Scientist: How does a small protein grip a site made largely of loops, where hydroxyl groups and exposed backbone lie among aromatic rings and positive charges? Our target is a bacterial flavodoxin-like domain-containing protein, and the design is a 68-residue minibinder.

The target sequence is MNILNLYYSSTGNTTRVAKAIEETAVQQNHSVDTVRIKPGMEPGIDVLAYDLVFAGSGVYEWLPGKPVMTLFSKLAKQYRLNGLIQQPAERRRTKQAVVYCTYGGTHTGANEAIPTVKYMGQLFDHLGFELAGEWYIVGEFHGAYLDFSKKGKLGNITGRPNESDLQSIAEMVKGALNIKAA

The starting binder is QLTEDQEDALKEAMETGYQYILIEKEMLKNYKNYVSMEEFPVTYDGKDVTLYVFEYKDGLTLYAVVEN

A model of the two together, with the target as the first chain:
Amino acid sequence: MNILNLYYSSTGNTTRVAKAIEETAVQQNHSVDTVRIKPGMEPGIDVLAYDLVFAGSGVYEWLPGKPVMTLFSKLAKQYRLNGLIQQPAERRRTKQAVVYCTYGGTHTGANEAIPTVKYMGQLFDHLGFELAGEWYIVGEFHGAYLDFSKKGKLGNITGRPNESDLQSIAEMVKGALNIKAA
Amino acid sequence: QLTEDQEDALKEAMETGYQYILIEKEMLKNYKNYVSMEEFPVTYDGKDVTLYVFEYKDGLTLYAVVEN
Repeated sequence: MNILNLYYSSTGNTTRVAKAIEETAVQQNHSVDTVRIKPGMEPGIDVLAYDLVFAGSGVYEWLPGKPVMTLFSKLAKQYRLNGLIQQPAERRRTKQAVVYCTYGGTHTGANEAIPTVKYMGQLFDHLGFELAGEWYIVGEFHGAYLDFSKKGKLGNITGRPNESDLQSIAEMVKGALNIKAA
Repeated sequence: QLTEDQEDALKEAMETGYQYILIEKEMLKNYKNYVSMEEFPVTYDGKDVTLYVFEYKDGLTLYAVVEN
């Protein structure tokens, strides 16, 4: 399977998840292109060239990072102009996406992250992908806001994502790979 | 002269404005347990800023930008 592993990370939480996705998919004998989204990135990626896309971001005031939103907006515009987003959206049957976030949830828990994941899913849904997963992964705060990790709706999240979290992610990746085989 | 990763971090801070990377100077005290810290005075888009680079023993690098 040809896999795109697309992510935006500022403080390393999403990078750790993207690494776990890549390692699991390679171990399962798949070809993986891992791409970090950067500010001002040109839309040089064609998500339709892949069988399965993982797309991940941290949560920034309930939305994905601005670099993600900017890239996805540019991609959606290009796909619309090229006739690849149709009304209604045509199901492609051979294209699947998993969208995910890393989040702290200190005020309301996972509710803070739902808009991020739903936002990211809409590019793929409009392109006719099957959404194979929407994943919410807890991640600790770093640097300036390190202490937010110690107290909040989810309790002490210091060290998250931890080894158990990453093992759970590996199992979810295997599950997503097997959905296509089913 | 900044590395490519340091230039990317500076660009991220200045273009997104997110408070966890473009910070107030007093928040520097919250960066704990690093093994080294370097600071780089830089001019970005006409603004004088300082890029801070924190290295940790597990290989993690954190960046912070403070406007002068």

Colleague: It has to balance polar pairing with nonpolar fit. All structures and outcomes here are computer predictions, with nothing measured. Each variant is compared with the reference, the best design up to that point.

Scientist: Take Y18R. The binder's loop residue Tyr18 lies against target Tyr60, Gly65 and Lys66, and hydrogen-bonds to the Lys66 backbone.

Colleague: It ranks lower. The binder's placement becomes uncertain, so new contacts cannot be read. A positive charge near target Lys66 may be unwelcome.

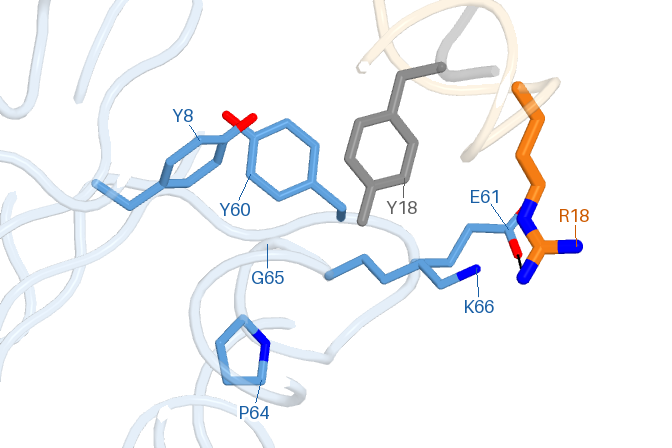
Y18R near target Tyr60, Gly65 and Lys66, with the old side chain gray, the new one orange and target residues blue. Only one of the repeated predictions is pictured each time, with dashes for its possible hydrogen bonds; the text counts only contacts that most of the models share.

Scientist: What about Y31L? The binder's Tyr31, also in a loop, rests on target Gly143 and Ala144.

Colleague: That is predicted to diminish binding, with no reliable docking arrangement. Perhaps branched leucine covers these small residues less well than a flat ring.

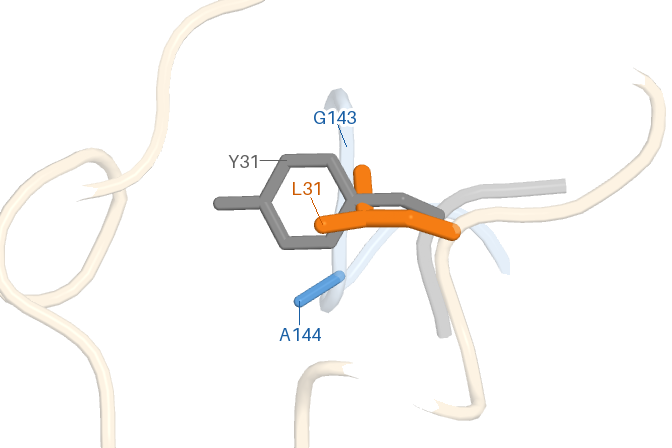
Y31L beside target Gly143 and Ala144.

Scientist: And E12P, in the binder's first helix? Glu12 hydrogen-bonds to target Tyr8 and Ser10, touches Tyr8 and Pro39, and forms a salt bridge with Arg36.

Colleague: It ranks far lower, and the complex is poorly defined. Proline removes the carboxylate and probably disturbs the helix too.

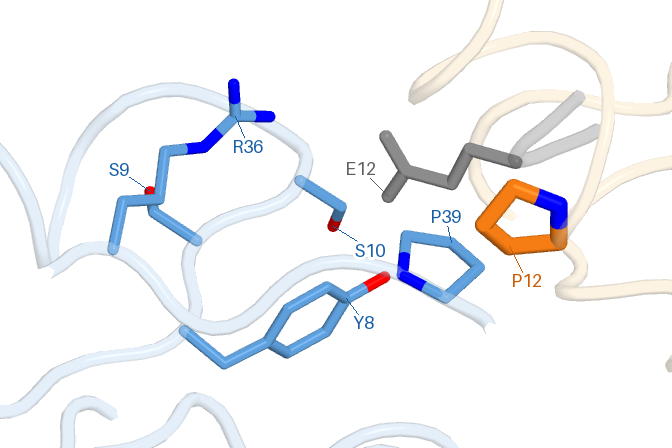
E12P near target Tyr8, Ser10, Arg36 and Pro39.

Scientist: Suppose Y31F replaces the tyrosine over target Gly143 and Ala144.

Colleague: This is predicted to be tolerated, leaving the reference unchanged. Phe31 keeps both contacts, although binder Tyr20 loses touch with target Tyr145. The hydroxyl at 31 seems dispensable.

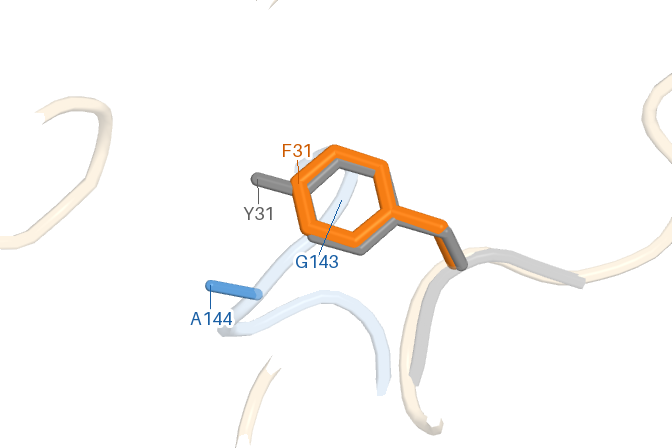
Y31F beside target Gly143 and Ala144.

Scientist: Does E12D change things? It shortens the acid that reaches target Tyr8, Ser10, Arg36 and Pro39.

Colleague: It ranks higher and becomes the reference. Asp12 keeps the Tyr8 hydrogen bond and the contacts with Tyr8 and Pro39, but gives up Ser10 and Arg36. Those losses don't explain a gain; possibly the shorter chain fits more easily.

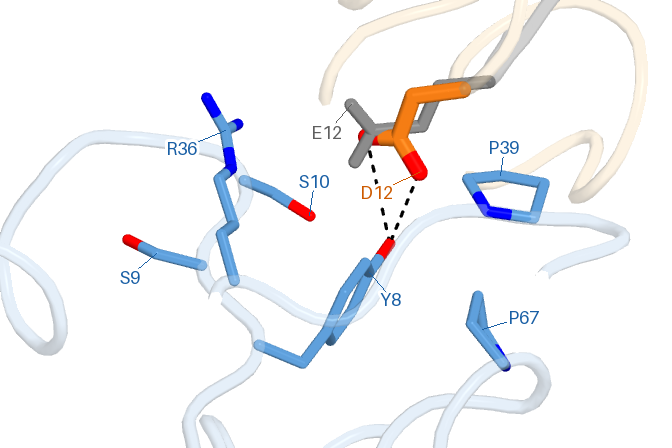
E12D near target Tyr8, Ser10, Arg36 and Pro39.

Scientist: Consider T16N, M27D and Y31F together. In the binder's first helix, Thr16 touches target Pro67 and bonds through its backbone to Lys66. Met27, in the second helix, meets target Ala144 and Tyr145, while Tyr31 covers Gly143 and Ala144.

Colleague: The combination is predicted to be very damaging, and its position on the target is doubtful. Y31F was tolerated alone, so suspicion falls on the others. Aspartate may be costly against a nonpolar patch, but its effect cannot be separated from that of Asn16.

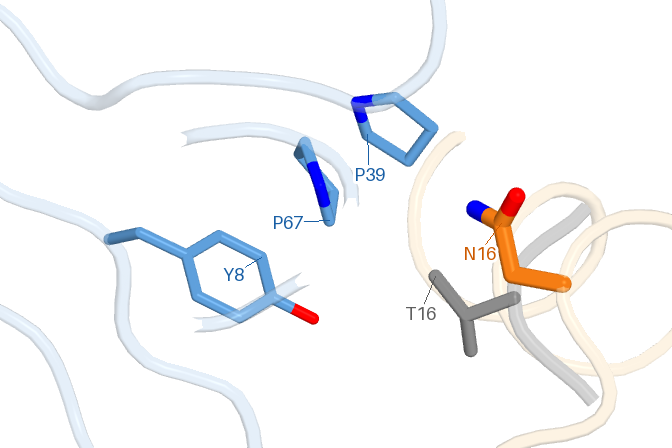
T16N near target Tyr8, Pro39 and Pro67.

Scientist: How does L62R fare? Leu62, on the binder's third strand, contacts target His142.

Colleague: It ranks much lower, without a dependable model of the complex. A long, charged chain presumably suits this spot less than compact, nonpolar leucine.

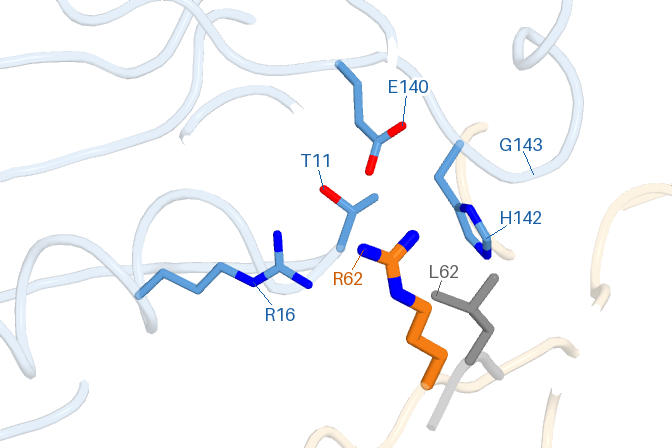
L62R near target Thr11, Arg16 and His142.

Scientist: With Asp12 now present, what does Y31L do where the ring meets target Gly143 and Ala144?

Colleague: Predicted binding falls sharply, and the docking is again uncertain. Since phenylalanine is tolerated, the ring itself appears to matter.

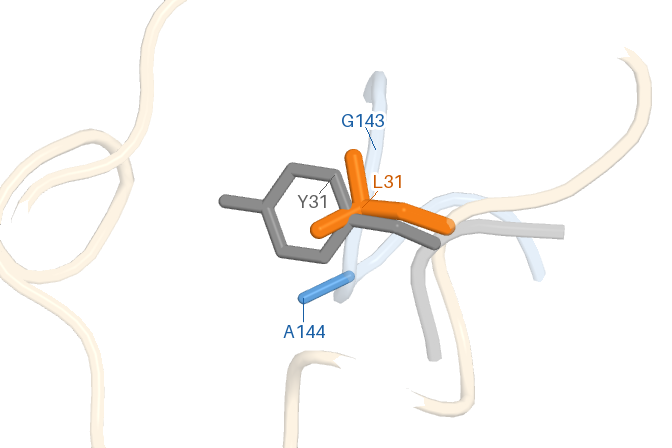
Y31L beside target Gly143 and Ala144.

Scientist: Now combine Y18N, Q19R and Y31F in the binder's loops. Tyr18 meets target Tyr60, Gly65 and Lys66; Gln19 touches and hydrogen-bonds to Tyr145; Tyr31 lies over Gly143 and Ala144.

Colleague: This variant ranks far higher, and all three replacements enter the reference. Asn18 hydrogen-bonds to target Tyr8 and Ser10, Arg19 only grazes Glu61 and Tyr145, and Phe31 keeps the old contacts. Binder Thr16 and Lys32 gain contact with target Lys66 and Leu146 respectively, while binder Glu15 leaves target Pro39. The asparagine's bonds are a plausible cause, though this variant cannot isolate them.

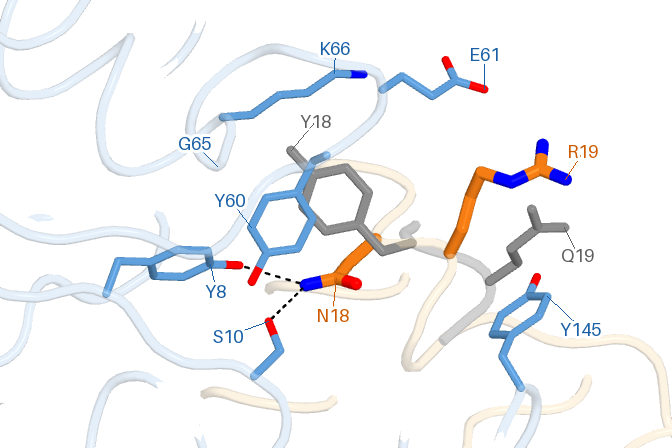
Y18N and Q19R near target Tyr8, Ser10, Tyr60, Glu61, Lys66 and Tyr145.

Scientist: What of L60F? The binder's Leu60, on the third strand, just brushes target Thr11, Gly12 and His142.

Colleague: The ranking hardly moves, so leucine stays. Phe60 sits against Thr11 and His142, suggesting room for a ring but little reward for it.

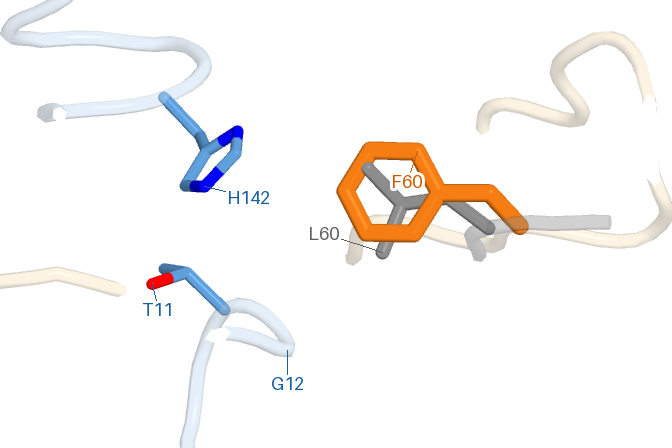
L60F near target Thr11, Gly12 and His142.

Scientist: And I21Y, where the binder's loop residue Ile21 has no lasting contact with the target?

Colleague: It is predicted to boost binding and is carried forward. Tyr21 leans on target Ser10 and hydrogen-bonds to its backbone. The longer, hydroxyl-tipped side chain probably reaches a partner that isoleucine cannot use.

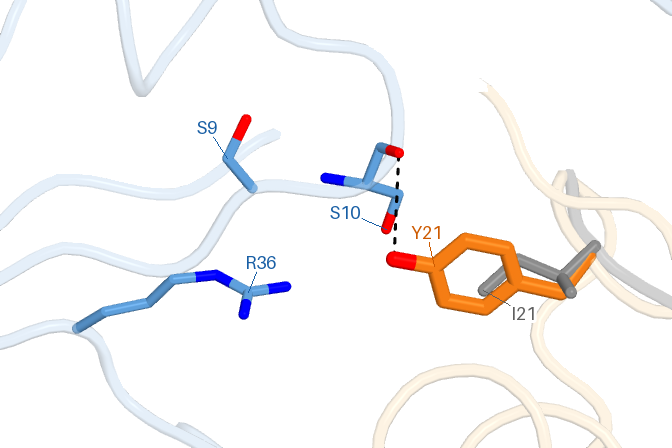
I21Y near target Ser9, Ser10 and Arg36.

Scientist: In this reference, binder Leu62 touches target Thr11 and His142. What happens with L62M?

Colleague: The variant ranks lower. Met62 touches the same residues, so contacts alone don't explain it. Leucine's branched shape may fit better than a more flexible chain.

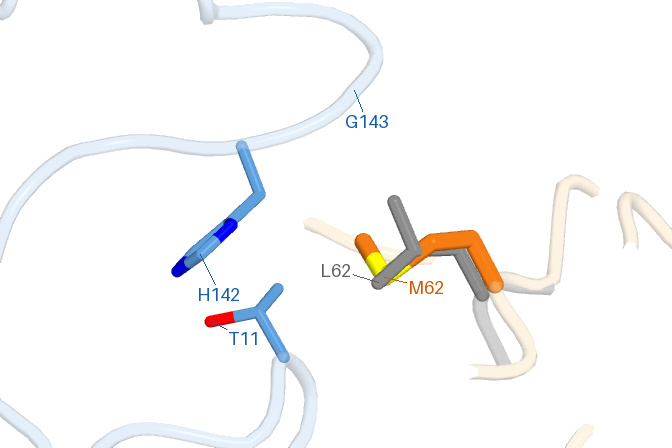
L62M near target Thr11 and His142.

Scientist: What about E4A? Glu4, in the binder's first helix, forms a salt bridge with target Lys38.

Colleague: Predicted binding is essentially unchanged, and Glu4 is retained. Ala4 makes no persistent contact. The bridge may add little because binder Asp8 also pairs with Lys38.

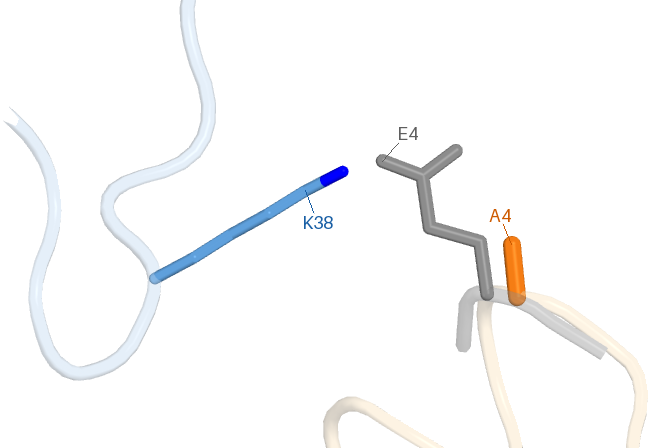
E4A beside target Lys38.

Scientist: Take N18Y, T61V and L62I together. Binder Asn18 bonds to target Tyr8 and Ser10 and touches Tyr60. On the binder's strand, Thr61 has no regular partner, and Leu62 meets target Thr11 and His142.

Colleague: They are predicted to be strongly damaging. Tyr18 returns to target Tyr60, Gly65 and Lys66, bonding to the Lys66 backbone. Val61 stays out of contact, Ile62 keeps leucine's partners, and binder Arg19 settles against target Tyr145. Losing the asparagine's bonds could be responsible, but the strand replacements might contribute.

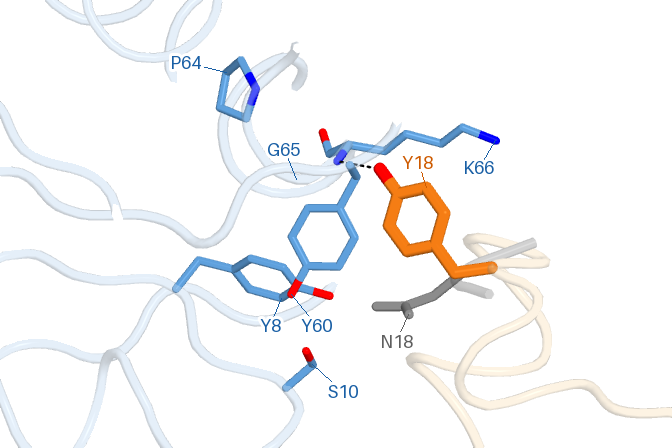
N18Y near target Tyr8, Ser10, Tyr60 and Lys66.

Scientist: How about K11R, D12E and L60A? Binder Lys11 touches target Pro39, Asp12 touches Pro39 and bonds to Tyr8, and Leu60 skims Thr11, Gly12 and His142.

Colleague: This ranks far below the reference. Arg11 and Glu12 keep their predecessors' contacts, Ala60 has no steady ones, and binder Arg19 comes to rest on target Tyr145. Such modest shifts don't explain the drop. It agrees with the earlier preference for Asp12, but no single replacement can be blamed.

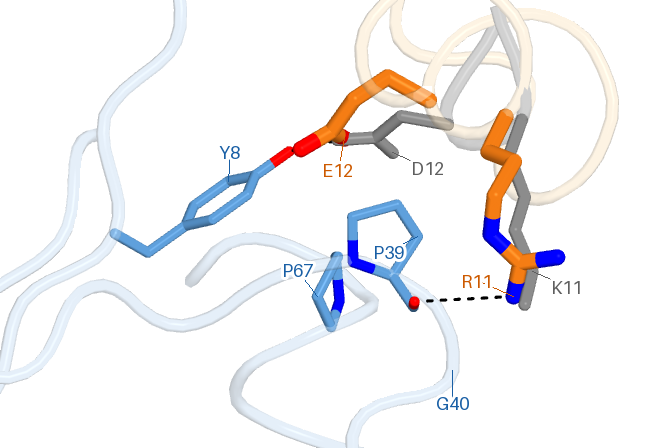
D12E and K11R near target Tyr8, Pro39 and Pro67.

Scientist: And R19L? Here the binder's Arg19 hydrogen-bonds through its backbone to target Tyr145.

Colleague: It ranks about level, so Arg19 remains. Leu19 preserves that bond and touches target Tyr60, Glu61 and Tyr145. Binder Tyr20 gains contact with target Ser10 and a bond to the Val59 backbone, and binder Leu60 meets target His142. The extra contacts bring no clear benefit, and arginine's charge seems unnecessary.

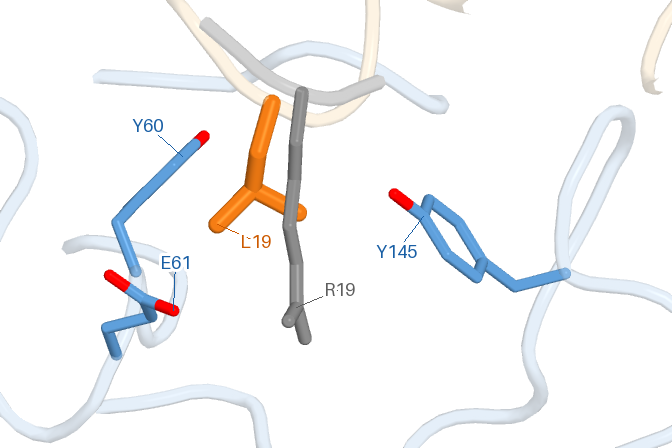
R19L near target Tyr60, Glu61 and Tyr145.

Scientist: Consider D5E, D12T and N18G. Asp5, in the binder's first helix, forms a salt bridge with target Arg36. Asp12 engages target Tyr8 and Pro39, and Asn18 engages Tyr8, Ser10 and Tyr60.

Colleague: Together they are predicted to diminish binding greatly, and no trustworthy arrangement emerges. Altering both hydrogen-bond partners of target Tyr8 may be the trouble, though the individual effects are unknown.

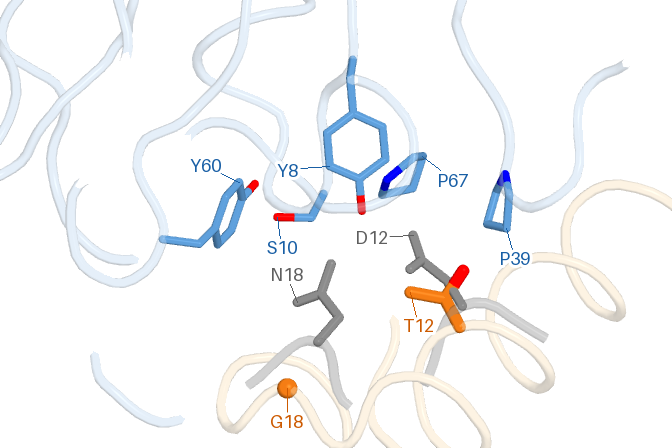
D12T and N18G near target Tyr8, Ser10, Pro39 and Tyr60.

Scientist: What does N18Y do alone, replacing the amide that bonds to target Tyr8 and Ser10 beside Tyr60?

Colleague: It ranks far lower. Tyr18 again lies against target Tyr60, Gly65 and Lys66, with its bond to the Lys66 backbone. Binder Arg19 gains contact with target Tyr145, while binder Thr16 loses its contact with target Lys66. This isolates position 18 and suggests that a small amide pairing with Tyr8 and Ser10 is worth more than the ring's broader contact.

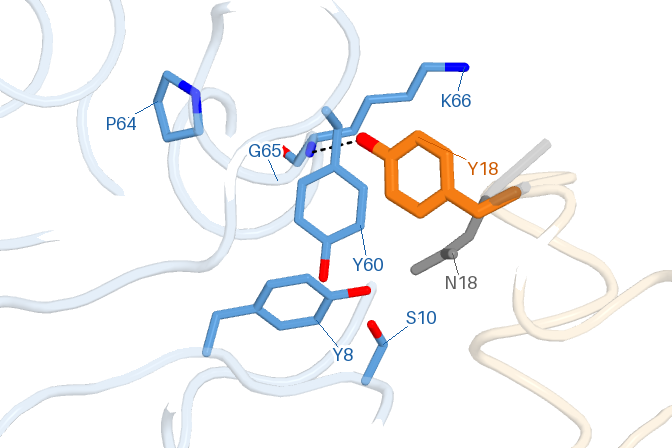
N18Y near target Tyr8, Ser10, Tyr60 and Lys66.

Scientist: Which design comes out best overall?

Colleague: The one carrying E12D, Y18N, Q19R, I21Y and Y31F. It ranks far above the start, with a confidently predicted interface.

Its sequence is QLTEDQEDALKDAMETGNRYYLIEKEMLKNFKNYVSMEEFPVTYDGKDVTLYVFEYKDGLTLYAVVEN

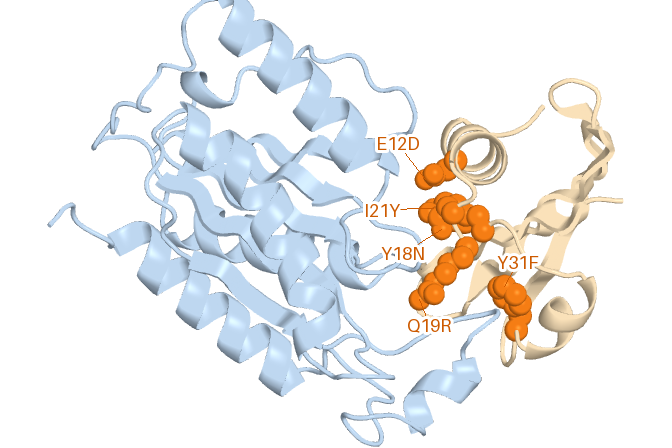
The final complex, with the target pale blue, the binder pale orange and side chains that differ from the start as orange spheres.

Scientist: So what does this target want from a binder?

Colleague: The predictions favor short polar side chains around target Tyr8 and Ser10, above all binder Asn18, along with Asp12. Tyr21 adds a bond to the Ser10 backbone. They also favor an aromatic ring at binder position 31 over target Gly143 and Ala144, and leucine at 62 against target Thr11 and His142.

In the modelled complex, binder Asp5 and Asp8 pair with target Arg36 and Lys38, while binder Tyr20, Met27 and Asn30 meet the target loop holding Ala144 and Tyr145, though none was varied alone. Binder positions 4, 19 and 60 each tolerate the single replacement examined. The predictions argue against proline at 12, tyrosine or arginine at 18, leucine at 31, and arginine or methionine at 62.